The binder covered a patch on serine acetyltransferase from Flavobacteriia made of two helical stretches and nearby loops, where a phenylalanine and a leucine lay among polar and charged side chains. It was a 75-residue minibinder that reached this surface with its first and fourth helices.

Target: MIVIGSKGFAKEILEVILEGKFSSSSLLFFDNINNYDNNVLFDKFKILVSFQEVQEYFKLHADTRFTLGIGNPHNRKKLTAVFEDLGGLNTTFISKYSRIGSFDTTIGNGVQVMQGTVITNSVMIGNGCLINLNCTIGHDTKIGSFSELSPAVNVSGRCTIGDLVSLGTGAIVLPDITIGDNATIGAGAVVTENIPANAVAVGVPARVIKYK

Starting binder: SRIIKRMILIIEALGDESTDEIVELIEEMKKEGKSPREIYDELDKRSKEYSKAARKALAEIKKFVEEYEEEEAAS

Predicted complex (target, then binder):
């Protein structure tokens, strides 16, 4: 089982992975950017440093699962595509310290739901999403693929959040809001009106300051 | 071919503007019917214009092309 990345979020998702009965000897990291002495994290977990090593690992082992340990939506999508081409299975991890609605709620593949998050009923979460620490997602809300909610984000009911959306730490989305694909919402912003695709919006109330 | 798709995916994973130009070149050569080796050789020829990250990715791509060629020879 491989975690993509070895910094930042990779250290946090590690704790959610270890909530299950997971052997530390069967858990590896991947980082082809940063240098590590002896390619080890926390003096315990082997780091694979090339895609060839990942392919070799997947050829030799029955467990080809992987999960994302990075936050940026586009990088999440791109690295997922490489790992799937190499034979990996994108794997969802939901913390036992989160609460997920029992009725009509669906969560895709390769999703992370971190500690303290509450997802209610009739919610749809697309593939590859990161729902970070202490978020709330209201009823009848849909979140597209590879979107990232930073910690303490509150999304109200009946929202439509697109693909590749980034919601910054502590952002608030009012009911009945649509946020278009690839939009970025600044930390602490309060979204009171729909946000177009590719927009960067910040502030209270949130205003578009540029397009991507 | 699957190896040309893998080349594109690896380059796209770098995530910068020069990456888009490299992907466009791969797509054009693919449409022209160029082999994985021919595509790699053209990228290698241009590689001194590329970022350090892109050159590192080309080293991985070279190994995948070599594996593809070995598999072709064995089948």
């Amino acid at each position: 089982m491989i975690v993509i990345g070895s910094k930042g979020f990779a250290k946090e998702i590690l704790e959610v992975i270890l909530e299950g009965k997971f052997s530390s000897s069967s858990l590896l990291f991947f980082d082809n950017i940063n240098n590590y002495d002896n390619n080890v994290l926390f003096d315990k977990f082997k780091i694979l440093v090339s895609f060839q090593e990942v392919q070799e690992y997947f050829k030799l082992h029955a467990d080809t699962r992987f999960t994302l340990g990075i936050g940026n939506p586009h990088n999440r999508k791109k690295l997922t595509a490489v790992f799937e081409d190499l034979g990996g299975l994108n794997t969802t991890f939901i913390s036992k310290y989160s609460r997920i609605g029992s009725f009509d709620t669906t969560i895709g593949n390769g999703v992370q739901v971190m500690q303290g998050t509450v997802i209610t009923n009739s919610v749809m979460i697309g593939n590859g999403c990161l729902i970070n620490l202490n978020c709330t997602i209201g009823h009848d809300t849909k979140i597209g693929s590879f979107s990232e909610l930073s910690p303490a984000v509150n999304v109200s009911g009946r929202c439509t959040i697109g693909d590749l959306v980034s919601l910054g730490t502590g952002a608030i989305v009012l009911p009945d809001i649509t946020i278009g694909d690839n939009a970025t919402i600044g930390a602490g912003a309060v979204v009171t009106e729909n946000i177009p695709a590719n927009a960067v919006a910040v502030g209270v109330p949130a205003r578009v300051i540029k397009y991507k | 071919s699957r190896i040309i798709k893998r080349m594109i995916l690896i380059i796209e994973a770098l995530g910068d503007e020069s990456t888009d130009e490299i992907v466009e070149l791969i797509e054009e050569m693919k449409k022209e019917g160029k082999s994985p080796r021919e595509i790699y050789d053209e990228l290698d020829k241009r590689s001194k214009e590329y970022s350090k990250a892109a050159r590192k990715a080309l080293a991985e791509i070279k190994k995948f092309v070599e594996e593809y060629e070995e598999e072709e020879a064995a089948s």

Every structure and outcome here was computed, and none rests on a binding measurement.

At the start, binder helix 1 lay against target Ala81, Asp85, Leu86 and Phe51, while helix 4 covered target Ser50 to Gln55 and reached Asn32. Each design was built on, and compared with, the best design so far. Swaps always refer to the binder, and their contact partners to the target.

## Design 1

In p.Leu9Tyr + p.Phe64Val + p.Glu67Asp, the original Leu9 rested on target Ala81 and Asp85, Phe64 on Phe51, Gln52, Gln55 and Leu86, and Glu67 grazed Gln55. The predicted effect on affinity was strongly detrimental, and no reliable pose emerged. Valine may have left a hydrophobic gap, though the other swaps could share the blame.

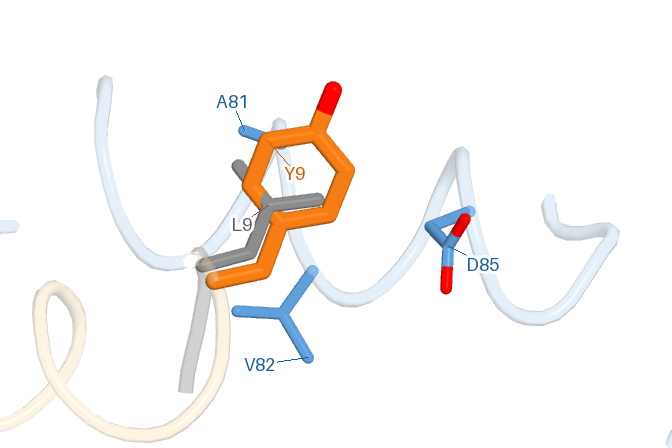
Swap p.Leu9Tyr overlaid on the earlier pose near Ala81, Val82 and Asp85, with the old side chain gray, the new orange and target residues blue. Only one of the repeated predictions is pictured each time, with dashes for its possible hydrogen bonds; the text goes by what most predictions agree on, which may be fewer bonds.

## Design 2

Next came p.Gly15Asp + p.Glu32Gln + p.Glu60Asp. Gly15 brushed target Lys78, binder Glu32 had no steady partner, and Glu60 lay against Ser50, Phe51 and Gln52, hydrogen-bonding to the backbone of the latter two.

Predicted affinity went up, and all three swaps were kept. Asp60 preserved those backbone bonds with less contact on Gln52, Asp15 grazed Asn75, and Gln32 stayed free. Binder Arg6 gained a hydrogen bond to the Asp85 backbone, and Glu67 one to Gln55. The shorter acid may have seated the binder better, but its contribution was not isolated.

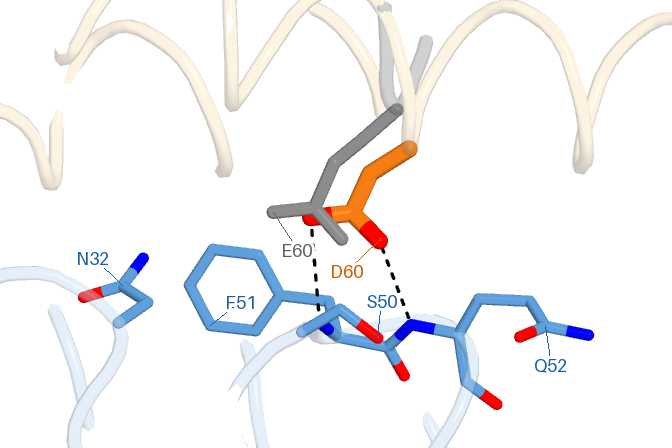
Swap p.Glu60Asp beside target Asn32, Ser50, Phe51 and Gln52.

## Design 3

The binder was changed by p.Arg6Tyr + p.Ile10Tyr + p.Asp60Asn. Arg6 formed a salt bridge with target Asp85 and touched Leu86, Ile10 leaned on Phe51, and Asp60 held the Phe51 and Gln52 backbone. Severe impairment of binding was predicted, with no dependable pose. Lost charges and added bulk were both plausible causes.

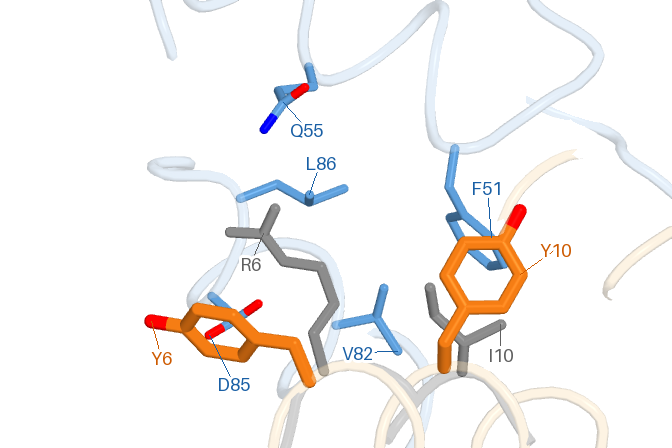
Swaps p.Arg6Tyr + p.Ile10Tyr overlaid on the earlier pose near target Phe51, Asp85 and Leu86.

## Design 4

The single swap p.Lys63Phe replaced a helix 4 lysine lying against target Gln52. It seemed to help modelled binding greatly and was carried forward. Phe63 also lay on Gln52, while binder Phe64 lost its contact there. A flat, rigid ring probably covered the glutamine better than a flexible lysine did.

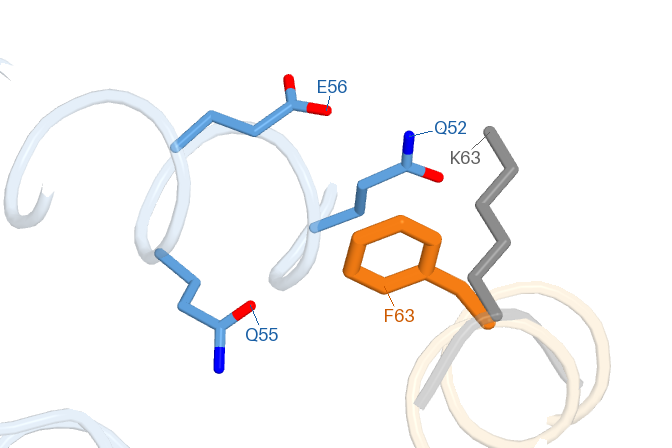
Swap p.Lys63Phe beside target Gln52, Gln55 and Glu56.

## Design 5

Swap p.Lys45Arg altered a helix 3 residue with no lasting target contact. Essentially no effect on affinity was expected, and lysine stayed. Arginine also found no partner, as suited a like-for-like exchange away from the interface.

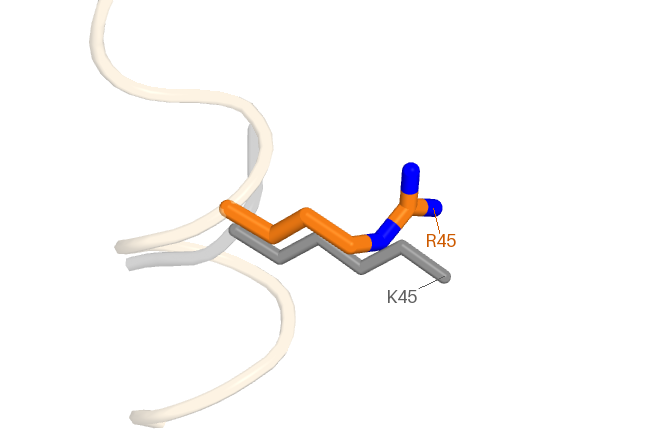
Swap p.Lys45Arg, with no target residue near enough to draw.

## Design 6

Before p.Glu12Asp + p.Lys52Ala + p.Phe63Val, Glu12 grazed target Lys78, binder Lys52 grazed Asn35, and Phe63 covered target Gln52. Predicted affinity went down.

Asp12 gained a salt bridge to Lys78, Ala52 had no steady partner, and both Val63 and binder Phe64 touched Gln52. Losing the ring at 63 may have outweighed the new charge pair.

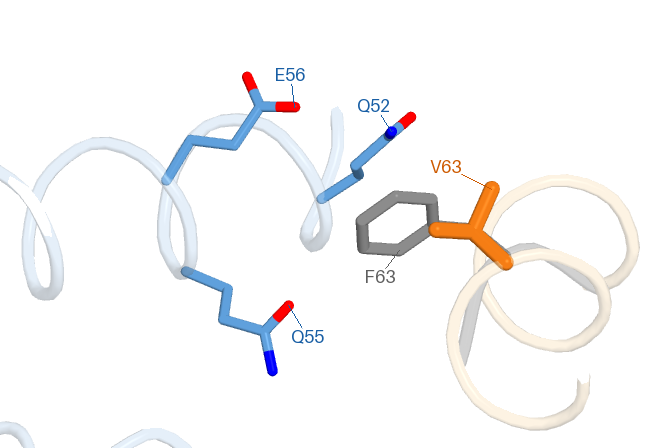
Swap p.Phe63Val beside target Gln52, Gln55 and Glu56.

## Design 7

With p.Asp60His alone, the binder exchanged the acid that hydrogen-bonded to the backbone of target Phe51 and Gln52. What followed was a large predicted impairment and no trustworthy pose. Backbone NH groups at the start of a helix suit a carboxylate, and a bulkier, mostly neutral histidine likely could not substitute.

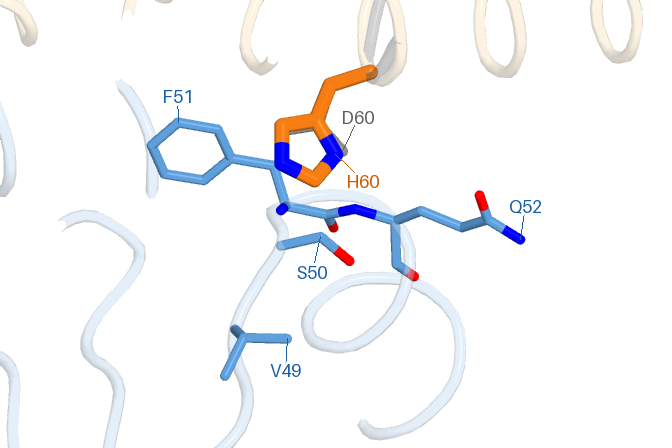
Swap p.Asp60His overlaid on the earlier pose near target Ser50, Phe51 and Gln52.

## Design 8

This design combined p.Glu12Lys + p.Phe64Leu + p.Glu67Trp. Glu12 lay near target Lys78, Phe64 bridged Phe51, Gln55 and Leu86, and Glu67 bonded to Gln55 and paired with Lys59. The set seemed to hurt modelled binding badly, leaving placement uncertain. Removing acids beside target lysines and shrinking Phe64 could each have contributed.

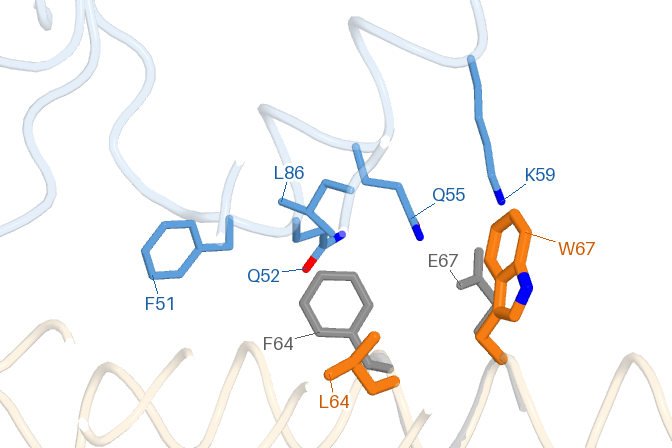
Swaps p.Phe64Leu + p.Glu67Trp overlaid on the earlier pose near target Phe51, Gln55, Lys59 and Leu86.

## Design 9

In p.Arg6Gln + p.Glu12Arg + p.Phe63Pro, the outgoing residues touched target Asp85 and Leu86, Lys78 (lightly), and Gln52, respectively. The expected effect on affinity was very detrimental, and the pose was unresolved. Glutamine could not form Arg6's salt bridge, and proline may have distorted helix 4.

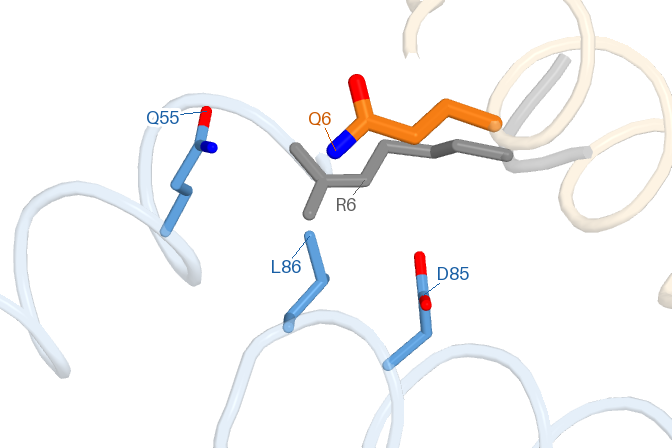
Swap p.Arg6Gln beside target Gln55, Asp85 and Leu86.

## Design 10

Swaps p.Lys56Arg + p.Phe63Leu + p.Phe64Met all fell in helix 4. Lys56 hydrogen-bonded to the backbone of target Asn32 and Val49, while the phenylalanines covered Gln52, Phe51, Gln55 and Leu86. Predicted affinity fell steeply, without a credible pose. Charge and hydrophobicity were broadly conserved, so side-chain shape probably mattered.

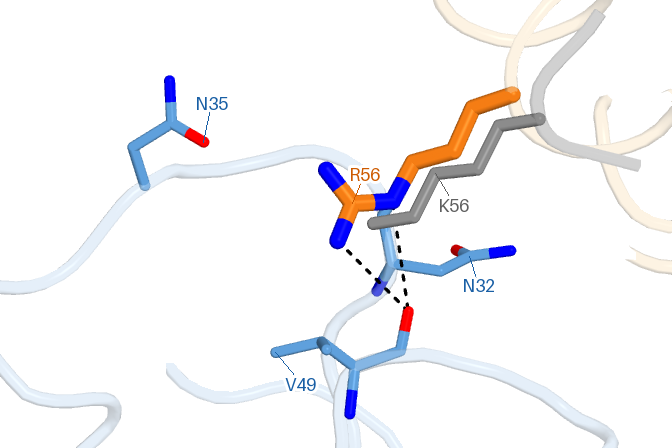
Swap p.Lys56Arg beside target Asn32, Asn35 and Val49.

## Design 11

The binder received p.Phe63Arg + p.Phe64His + p.Glu67Lys, replacing the rings over target Gln52 and Phe51 and the acid paired with Lys59. Heavy impairment of binding was predicted, and no convincing complex formed. Polar replacements presumably weakened the packing, and Lys67 may have repelled target Lys59.

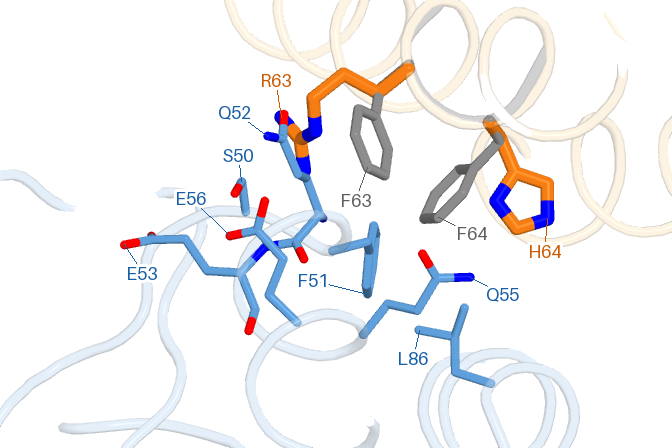
Swaps p.Phe63Arg + p.Phe64His overlaid on the earlier pose near target Phe51, Gln52, Gln55 and Leu86.

## Design 12

Swaps p.Leu14Met + p.Ser18Asn + p.Glu66Lys, in helices 1, 2 and 4, involved no residue in steady touch with the target. They seemed to help modelled binding, and all were kept. The new side chains had no steady partners either, so contacts did not explain the gain.

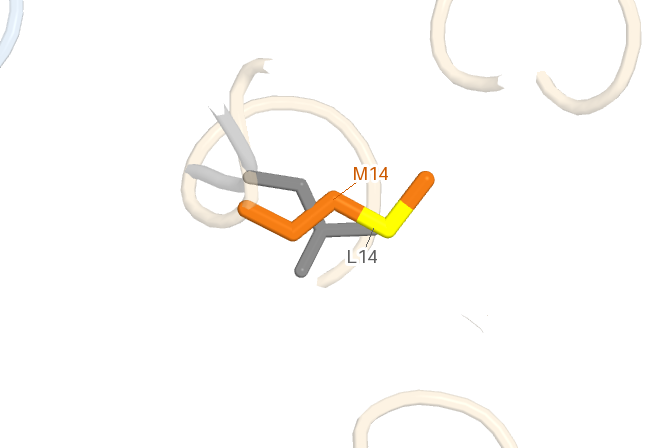
Swap p.Leu14Met, with no target residue within drawing range.

## Design 13

Before p.Ile10Thr + p.Asp60Ser + p.Phe63Met, Ile10 met the side chain of target Phe51, Asp60 its backbone, and Phe63 the adjacent Gln52. The computed effect on affinity was sharply detrimental, with no reliable placement. Giving up hydrophobic surface, a charge and a ring around one small site was probably too much.

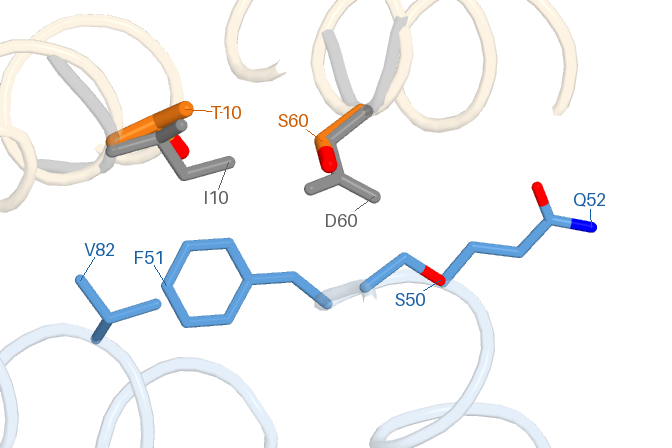
Swaps p.Ile10Thr + p.Asp60Ser overlaid on the earlier pose near target Ser50, Phe51, Gln52 and Val82.

## Design 14

Swap p.Glu67Leu changed only the residue bonded to target Gln55 and paired with Lys59. Predicted affinity dropped a long way, and the pose became uncertain. Leucine could offer neither a hydrogen bond nor a charge, suggesting that these polar links helped anchor helix 4.

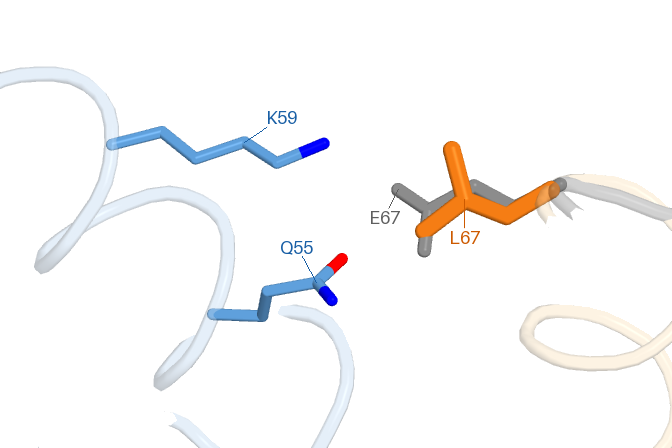
Swap p.Glu67Leu overlaid on the earlier pose near target Gln55 and Lys59.

## Design 15

With p.Arg6Asn + p.Glu12Asp + p.Lys56Asn, the binder exchanged its contacts to target Asp85 and Leu86, Lys78, and the Asn32 and Val49 backbone. Major impairment of binding was predicted, with no secure pose. Asp12 had been compatible with docking in design 6, so the short, neutral asparagines were likelier causes.

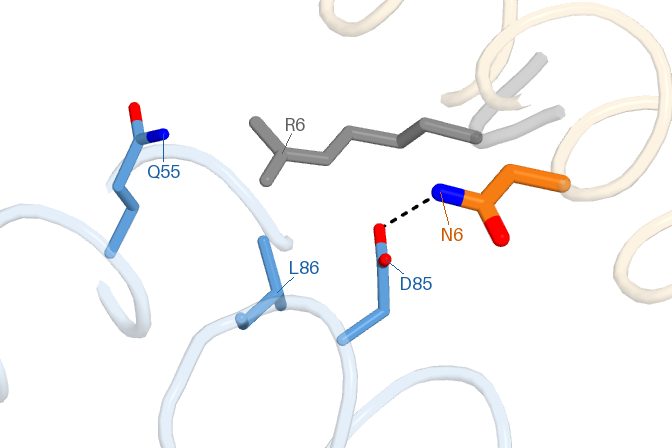
Swap p.Arg6Asn beside target Gln55, Asp85 and Leu86.

## Design 16

Swaps p.Arg6Glu + p.Asp60Leu + p.Phe63Leu replaced the partners of target Asp85, the Phe51 and Gln52 backbone, and the Gln52 side chain. They seemed to hurt modelled binding severely, and no clear pose remained. Glu6 may have repelled Asp85, while the Leu60 side chain could not accept hydrogen bonds.

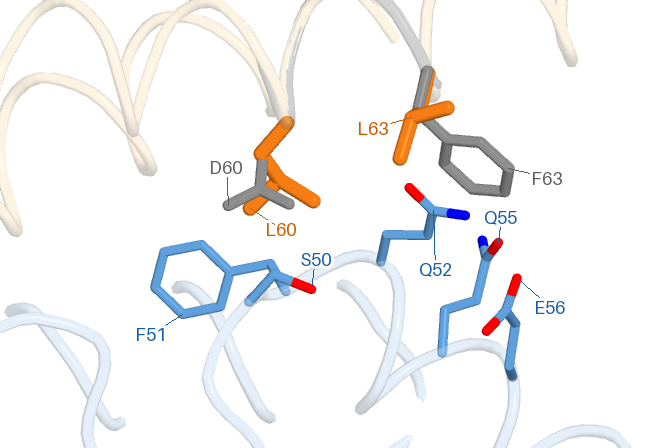
Swaps p.Asp60Leu + p.Phe63Leu overlaid on the earlier pose near target Ser50, Phe51 and Gln52.

## Design 17

In p.Ala13Leu + p.Asp60Asn + p.Phe64Asn, the original Ala13 sat against target Lys78, Asp60 held the Phe51 and Gln52 backbone, and Phe64 covered Phe51, Gln55 and Leu86. The expected effect on affinity was highly detrimental, with no believable pose. Crowding at 13, lost charge at 60 or lost packing at 64 could explain it.

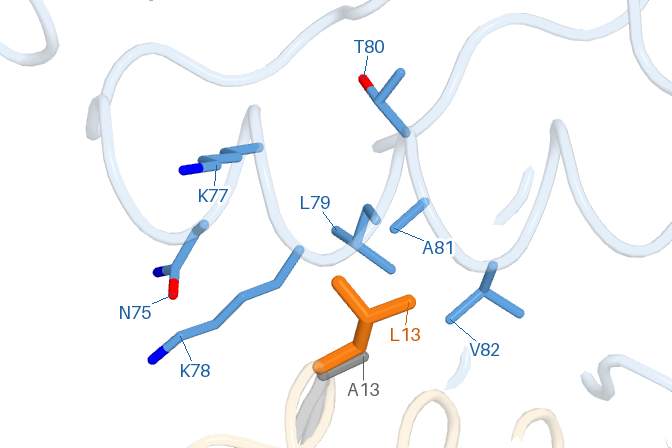
Swap p.Ala13Leu overlaid on the earlier pose near target Asn75, Lys78 and Val82.

## Design 18

Swap p.Ile10Tyr, made alone, replaced the helix 1 isoleucine resting on target Phe51. Predicted affinity plunged, and the binder could not be placed reliably. Tyrosine was probably too large or polar for this spot, and might by itself have accounted for design 3.

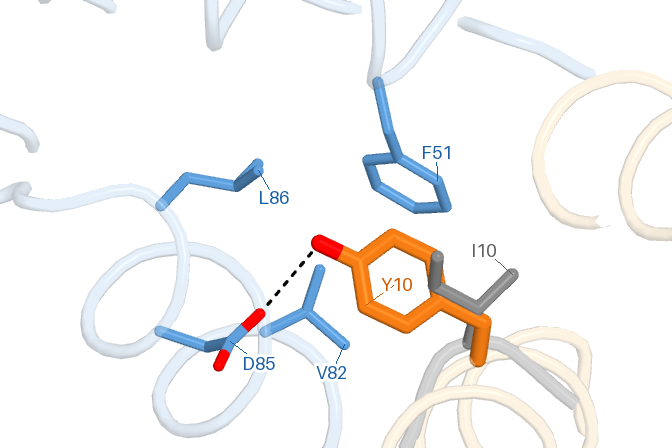
Swap p.Ile10Tyr beside target Phe51, Val82, Asp85 and Leu86.

## What the target favored

Design 12 was the best overall, with a confidently modelled interface and far better predicted binding than the start. It carried p.Leu14Met + p.Gly15Asp + p.Ser18Asn + p.Glu32Gln + p.Glu60Asp + p.Lys63Phe + p.Glu66Lys.

Final binder: SRIIKRMILIIEAMDDENTDEIVELIEEMKKQGKSPREIYDELDKRSKEYSKAARKALADIKFFVKEYEEEEAAS

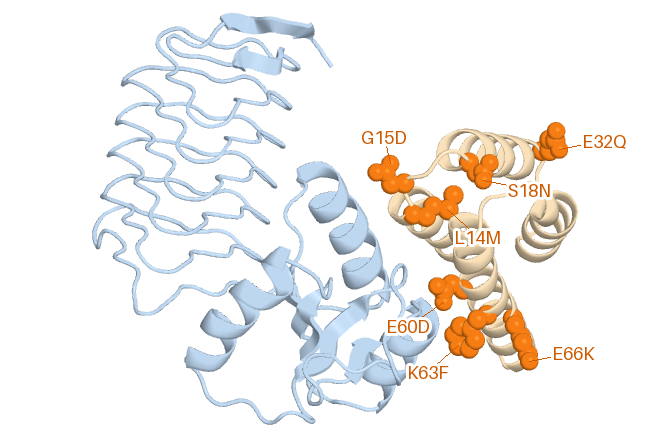
The final complex, with the target pale blue, the binder pale orange and side chains differing from the start as orange spheres.

The predictions favored a hydrophobic center, with binder Ile10 and Phe64 against target Phe51 and an aromatic ring at 63 over target Gln52. Around it they favored a short acid at 60 for the Phe51 and Gln52 backbone, and glutamate at 67 for Gln55 and Lys59. Single swaps supported the choices at 10, 60, 63 and 67.

With less direct evidence, the models also retained binder Arg2 and Arg6 against target Asp85, Lys56 against the Asn32 and Val49 backbone, Leu9 on Ala81, and Ala13 and Asp15 at Lys78, the latter forming a salt bridge.

The predictions argued against tyrosine at 10, histidine at 60 and leucine at 67. More tentatively, since those swaps came in groups, they argued against removing the charge at 6 or 60, or giving up either ring at 63 and 64.